Minibinder variants against a bacterial bS18 acetyltransferase

The target was the bacterial [ribosomal protein bS18]-alanine N-acetyltransferase. Its binding site spanned several strands and the neighbouring helix and loops, and mixed aromatic side chains with acidic and other polar ones.

Target sequence: MMNYQLREATIADLDGIMNVEIQSFSLPWSREAFYNEFVKNHFARYFVIVDQEKIIGYCGVWLVVDEAHITNIAILPEYRGQKLGELLLSSIMDYSIQQGAKSMTLEVRVSNIIAQSLYKKLGFFEGGIRKNYYTDNQEDALVMWVNL

The starting binder had 63 residues and met this site with an N-terminal loop and two helices: QGPRKPEAFRDWLLSILIRLKPRMSPEALEEAANEMIEYLEIQGEALGYPFDAEAFRRAVRDN

Folding the sequences together gives this model.
Amino acid sequence: MMNYQLREATIADLDGIMNVEIQSFSLPWSREAFYNEFVKNHFARYFVIVDQEKIIGYCGVWLVVDEAHITNIAILPEYRGQKLGELLLSSIMDYSIQQGAKSMTLEVRVSNIIAQSLYKKLGFFEGGIRKNYYTDNQEDALVMWVNL
Amino acid sequence: QGPRKPEAFRDWLLSILIRLKPRMSPEALEEAANEMIEYLEIQGEALGYPFDAEAFRRAVRDN
């Protein structure tokens, strides 16, 4: 039986989050950028999924008054296909509600049909297009929203 | 998610402050703007893009 923990991240998790980041994205955030999220960004909250002390996924959210914005969500490649992204996002939605958020938004590549389908399953709806949003290939982003 | 344009987060933060402006005291609005600006300046340096704090303050004030 696999037994994953989901919990709020602290600065002690930074190296584990970086490991997920560099394996998940072609242009990962620097360690310094994540450090600033934990130390300087009072709006940011991060969550991690942990397998026996190994950080296997993370999700970040900015909470400003009653709005939430998902900054990133990533699962280590070898752990994908187990609905862990769904678990992580659902947990951050519940946390955001507890913190007084009334809506949540995110951006997703227009080509990422799998992620879009997951977000729709969780109640997100399409809210517009940001043209040329992704800098690696100038792909458009679909903006999605959910009422919490 | 992938690499994305950093101005999108700035614009989202600006839109929030503009929506909240009628419901906040001037002091609370300025404090919130200052926190956002401090973060955007620090991340701008870390990520290698310039951030114009005065333009951000003007946008909050004028909208």

All structures and binding effects described here were computed and would need confirmation by experiment. Each round mutated the incumbent, the best design so far, and was compared with it.

In round 1, R4A gave a better predicted binder and was carried forward. The loop arginine had hydrogen-bonded to target T71 and N72 and lain against Y133 and Y134. Alanine instead bonded through its backbone to target W29 and T71, while binder P3 settled against target F25, W29 and N72. Removing the long side chain probably let the loop sit closer.

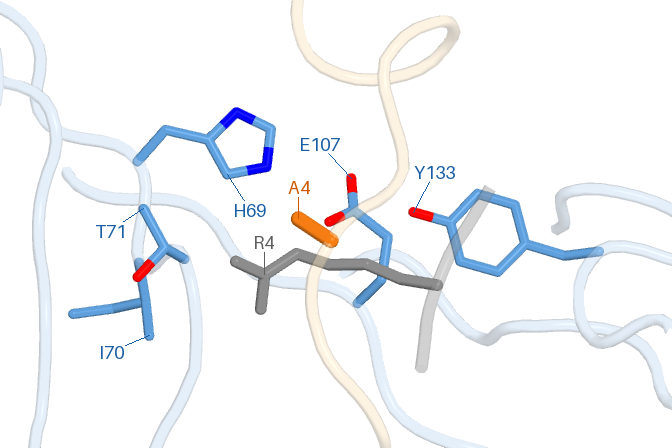
R4A near target H69, T71 and Y133, with the old binder overlaid on the new pose (old side chain gray, new orange, target residues blue). Here and below, any dashes link polar atoms that lie close in one sampled model; a bond that most other predictions lack is treated as absent in the text.

The prediction for F9M in round 2 was, in a word, neutral, and the incumbent stayed. In helix 1, methionine kept the phenylalanine's contacts with target W62 and H69 but not W29 and T71, suggesting that a flexible hydrophobic chain could replace the ring.

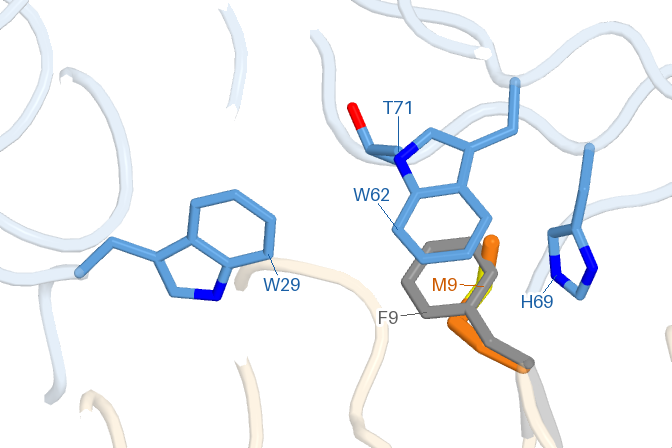
F9M among target W29, W62, H69 and T71.

Predicted affinity following P3T/F9V in round 3 turned out far lower. Threonine exchanged proline's packing against target F25 and N72 for hydrogen bonds to E21 and N72, and valine reached only target W62. A looser loop, an underfilled space at position 9, or both may have been responsible.

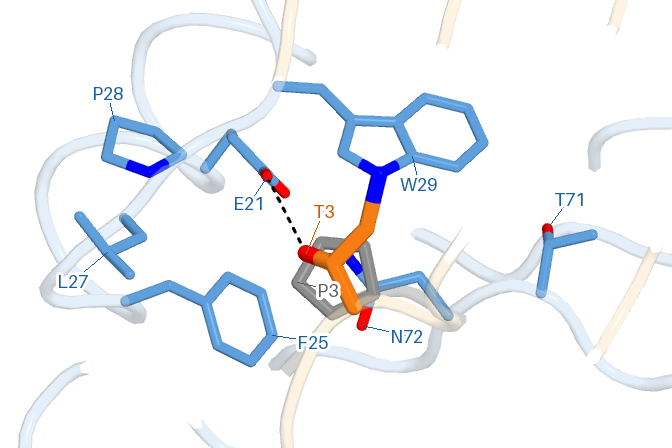
P3T near target E21, F25, W29 and N72.

Round 4, R19L/Y39F, left computed affinity greatly diminished versus the incumbent. Leucine in helix 1 lost the arginine's salt bridges to target D66 and E67. Phenylalanine in helix 2 still touched target N41, but lacked the tyrosine's hydrogen bond to E37 and its contact with W62. The two effects could not be separated.

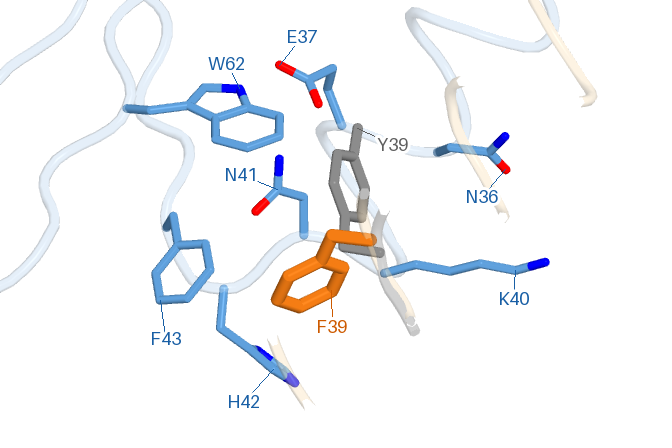
Y39F near target E37, N41, F43 and W62.

In round 5, F9D/Q43E was estimated to diminish binding. Aspartate retained only target W62 among the ring's partners, and glutamate in helix 2 lost the glutamine's hydrogen bonds to target A33 and E37. Both new carboxylates lay near target E37, so repulsion plausibly contributed to the accompanying shift in pose.

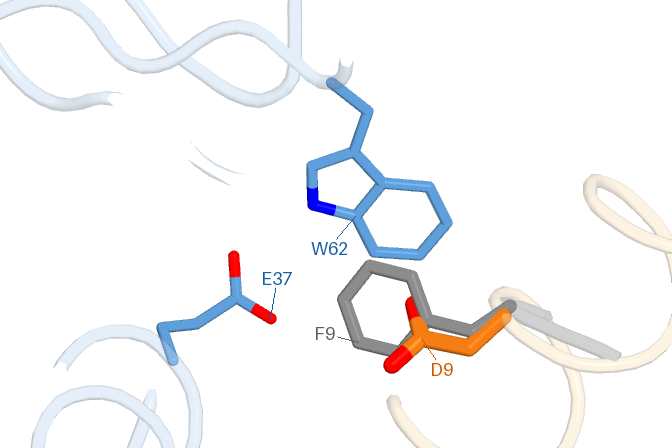
F9D beside target E37 and W62, with the old binder overlaid on the new pose.

Round 6, A46S, gave essentially no change in predicted binding and was not kept. This helix 2 position remained against target A33, trading contact with E32 for hydrogen bonds to S30 and N36. A small polar group appeared to be tolerated.

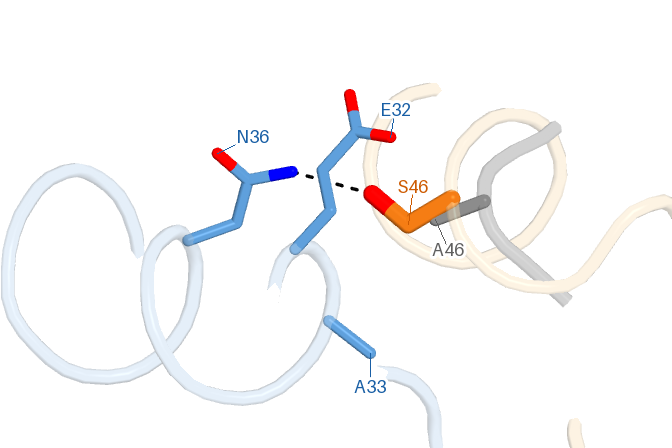
A46S beside target E32, A33 and N36.

The prediction for K5F/W12Y in round 7 was, in short, far worse. The loop lysine had hydrogen-bonded to target Y133, whereas phenylalanine found no stable partner. In helix 1, tryptophan had nestled among target W62, V64, A68 and H69 and bonded to E67. Tyrosine instead bonded to H69 and lay against E107 and R130 as the binder shifted. Either mutation could have removed an anchor.

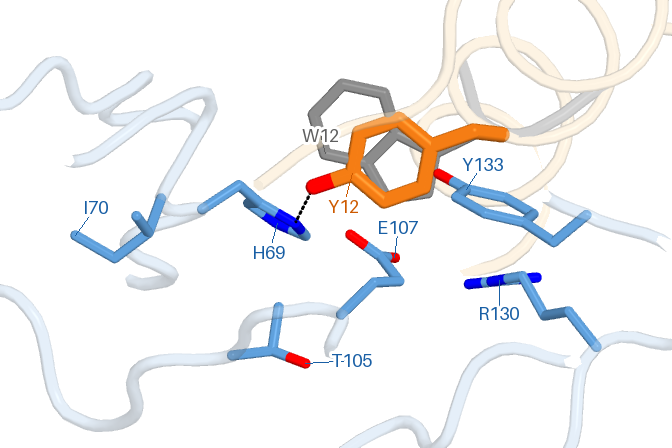
W12Y near target H69, E107 and R130, with the old binder overlaid on the new pose.

Modelled affinity following Y39V in round 8 turned out higher, making R4A/Y39V the incumbent. Valine gave up the hydrogen bond to target E37, kept N41 and W62, and added F43. That bond was evidently dispensable, and a compact, branched side chain seemed to fit this partly aromatic patch better.

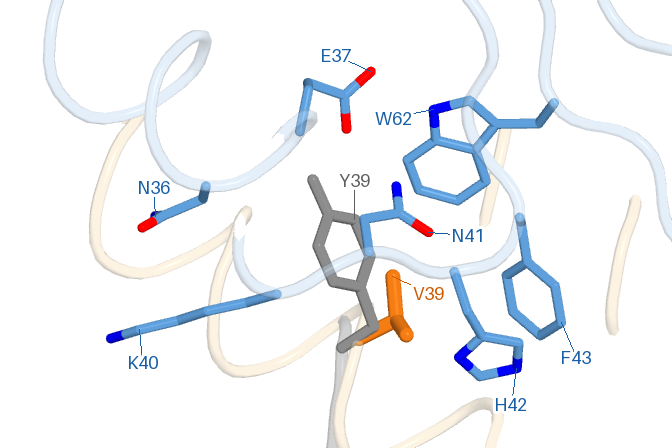
Y39V near target E37, N41, F43 and W62.

Round 9, K5T/V39L, left predicted affinity far below the incumbent's. Threonine touched target T135 in place of Y133, and leucine touched K40 in place of F43. The pose changed and binder P3 lost its packing. Loss of the loop's hold on target Y133 or extra bulk at position 39 might each have contributed.

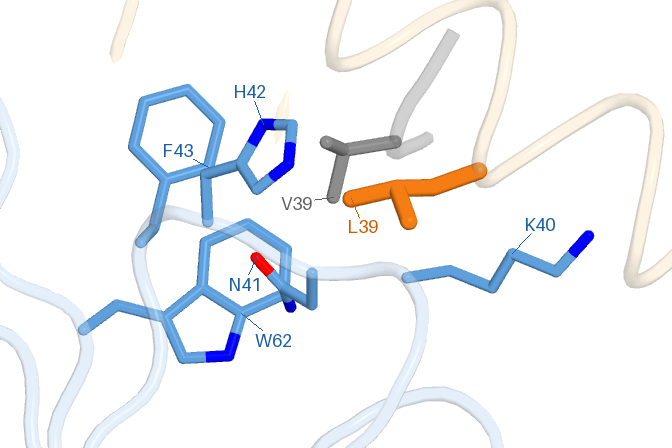
V39L near target K40, N41, F43 and W62.

In round 10, G2V was estimated to weaken binding sharply. Glycine had only grazed the target. Valine took up backbone bonds to target W29 and T71, the partners of binder A4, while the binder shifted and its P3 moved from target F25, W29 and N72 to Y133. Adding a side chain apparently pushed the loop out of register.

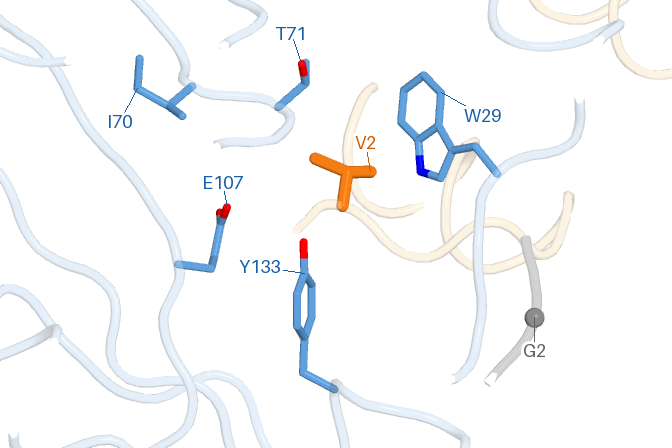
G2V near target W29, T71 and Y133, with the old binder overlaid on the new pose.

Round 11, L47V, produced no appreciable change in computed binding, so leucine stayed. The shorter helix 2 side chain scarcely reached target W29 and A33, against which leucine had rested. Some contacts elsewhere also disappeared, and the structure did not explain why these losses cost so little.

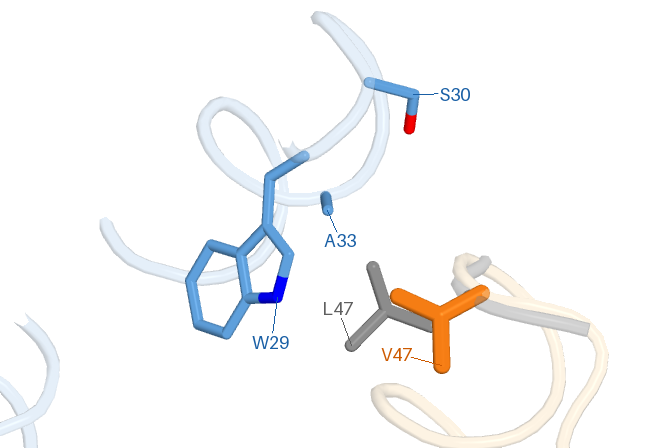
L47V beside target W29, S30 and A33.

Summed up in a word, the prediction for F9M/A32L in round 12 was better, and both mutations joined the incumbent. Methionine again held target W62 and H69 without T71. Leucine in helix 2 brushed target V65, where alanine had made no lasting contact, and binder A8 and L13 gained packing against target R130 and W62, respectively. The earlier neutrality of F9M hinted at a role for A32L, but the background had changed and A32L was never tested alone.

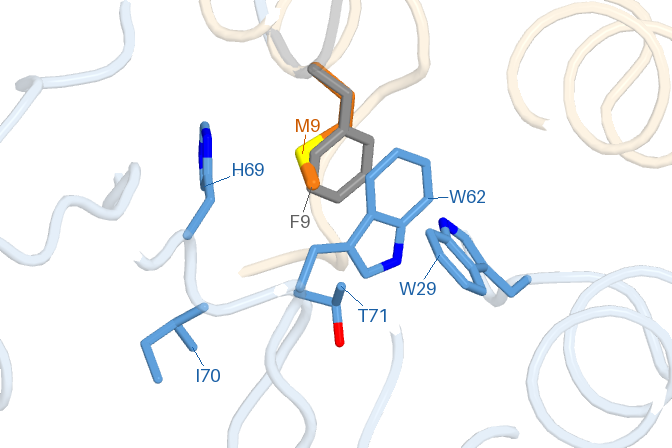
F9M near target W29, W62, H69, I70 and T71.

Predicted affinity following A46H in round 13 turned out lower. Histidine hydrogen-bonded to target E32 and N36 but lost alanine's contacts with S30 and A33, and binder Q43 also let go of target A33. Since serine had been tolerated, size was a likelier problem than polarity.

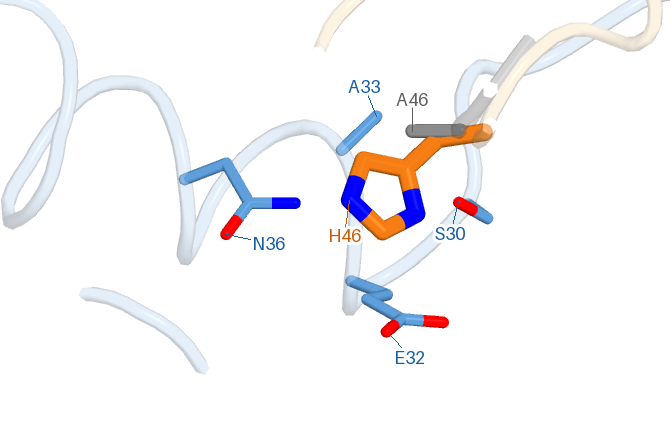
A46H among target S30, E32, A33 and N36.

Round 14, E35T, left modelled affinity much reduced relative to the incumbent. The helix 2 glutamate had rested on target H42, whereas threonine met N41 and F43. The binder repositioned, and its distant Q1 and P3 lost target F25. The local contacts did not readily explain so large an effect.

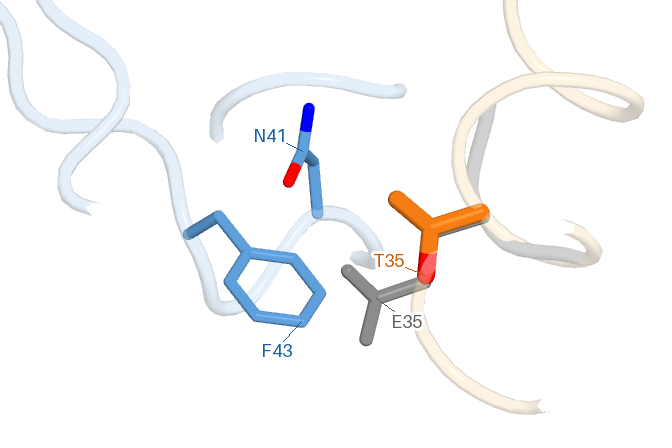
E35T beside target N41 and F43, with the old binder overlaid on the new pose.

In round 15, A8N was estimated to reduce binding. In helix 1, asparagine kept alanine's packing against target R130 and Y133 and added hydrogen bonds to E107 and R130. However, binder Q1 lost target F25 and R109, and binder D11 lost its packing against R130. The larger side chain may have disturbed more than its bonds repaid.

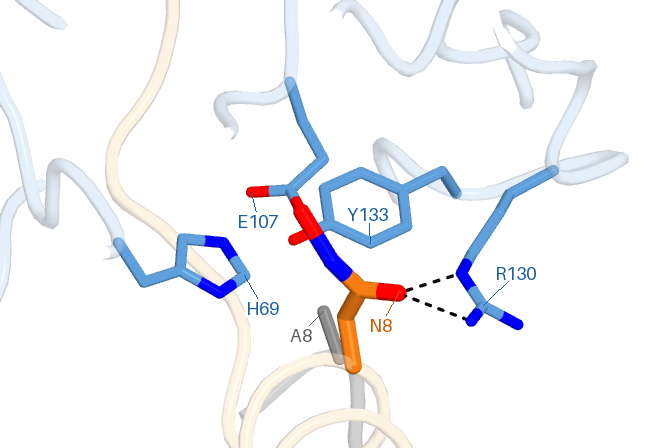
A8N among target H69, E107, R130 and Y133.

Round 16, A8T/M9Q, gave a far worse predicted binder. Threonine added contact with target H69 and a hydrogen bond to E107, with the same losses at binder Q1 and D11 as in round 15. Glutamine kept target W62 but lost H69. Crowding at position 8 and polarity at position 9 were both plausible causes.

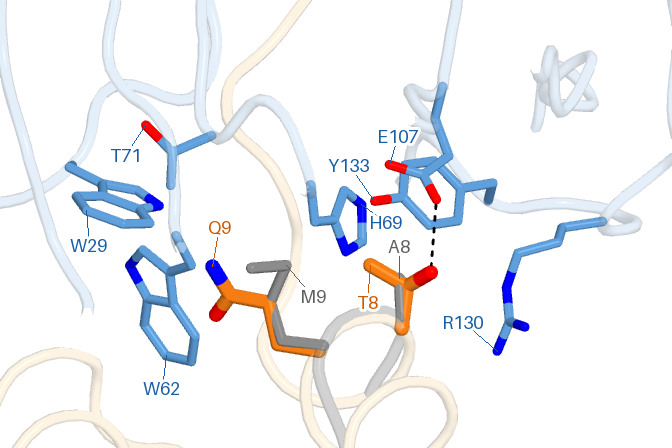
A8T/M9Q near target W62, H69, E107, R130 and Y133.

The prediction for E7K in round 17 was, in a word, worse. The helix 1 glutamate had lightly touched target R130, whereas lysine had no persistent partner, and binder Q1 lost its backbone bond to target R109. Reversing the charge near an arginine may have turned attraction into repulsion.

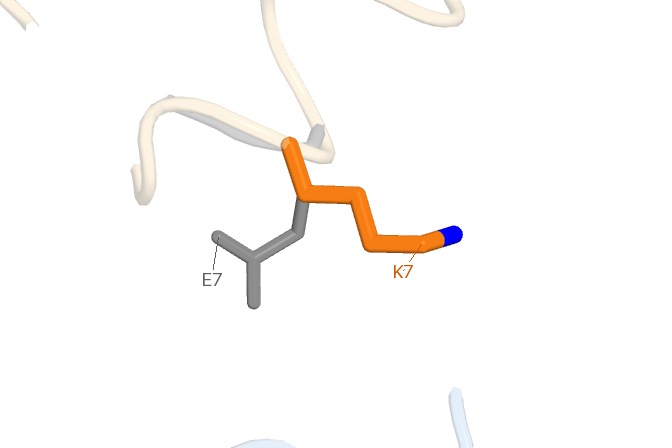
E7K, with no target residue close enough to be drawn.

The best design overall was R4A/F9M/A32L/Y39V, which had a confidently modelled interface and was predicted to bind far better than the start.

Final sequence: QGPAKPEAMRDWLLSILIRLKPRMSPEALEELANEMIEVLEIQGEALGYPFDAEAFRRAVRDN

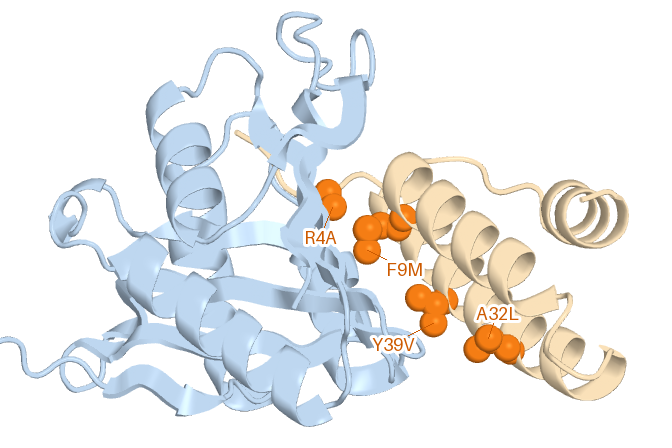
The final complex, with the target pale blue, the binder pale orange and the side chains changed by R4A/F9M/A32L/Y39V as orange spheres.

Taken together, the predictions favored a closely seated binder loop, with glycine at position 2, proline at 3 against target F25 and W29, and alanine at 4 bonding through its backbone to target W29 and T71. In helix 1 they favored an acid at 7, alanine at 8, and methionine or phenylalanine at 9 against target W62 and H69. Binder K5 held target Y133, binder W12 covered the strands, and binder R19 paired with target E67. All three appeared worth keeping, although each was changed only alongside another mutation.

In helix 2, the predictions favored glutamate at 35, compact valine at 39 against target F43 and W62, and a small residue at 46. Leucine at 32 and uncharged, hydrogen-bonding glutamine at 43 had support only from paired mutations, while position 47 accepted leucine or valine. The predictions disfavored acids near target E37, lysine near target R130, and larger side chains at binder positions 2 and 8 or a bulky one at 46, even when these formed new hydrogen bonds.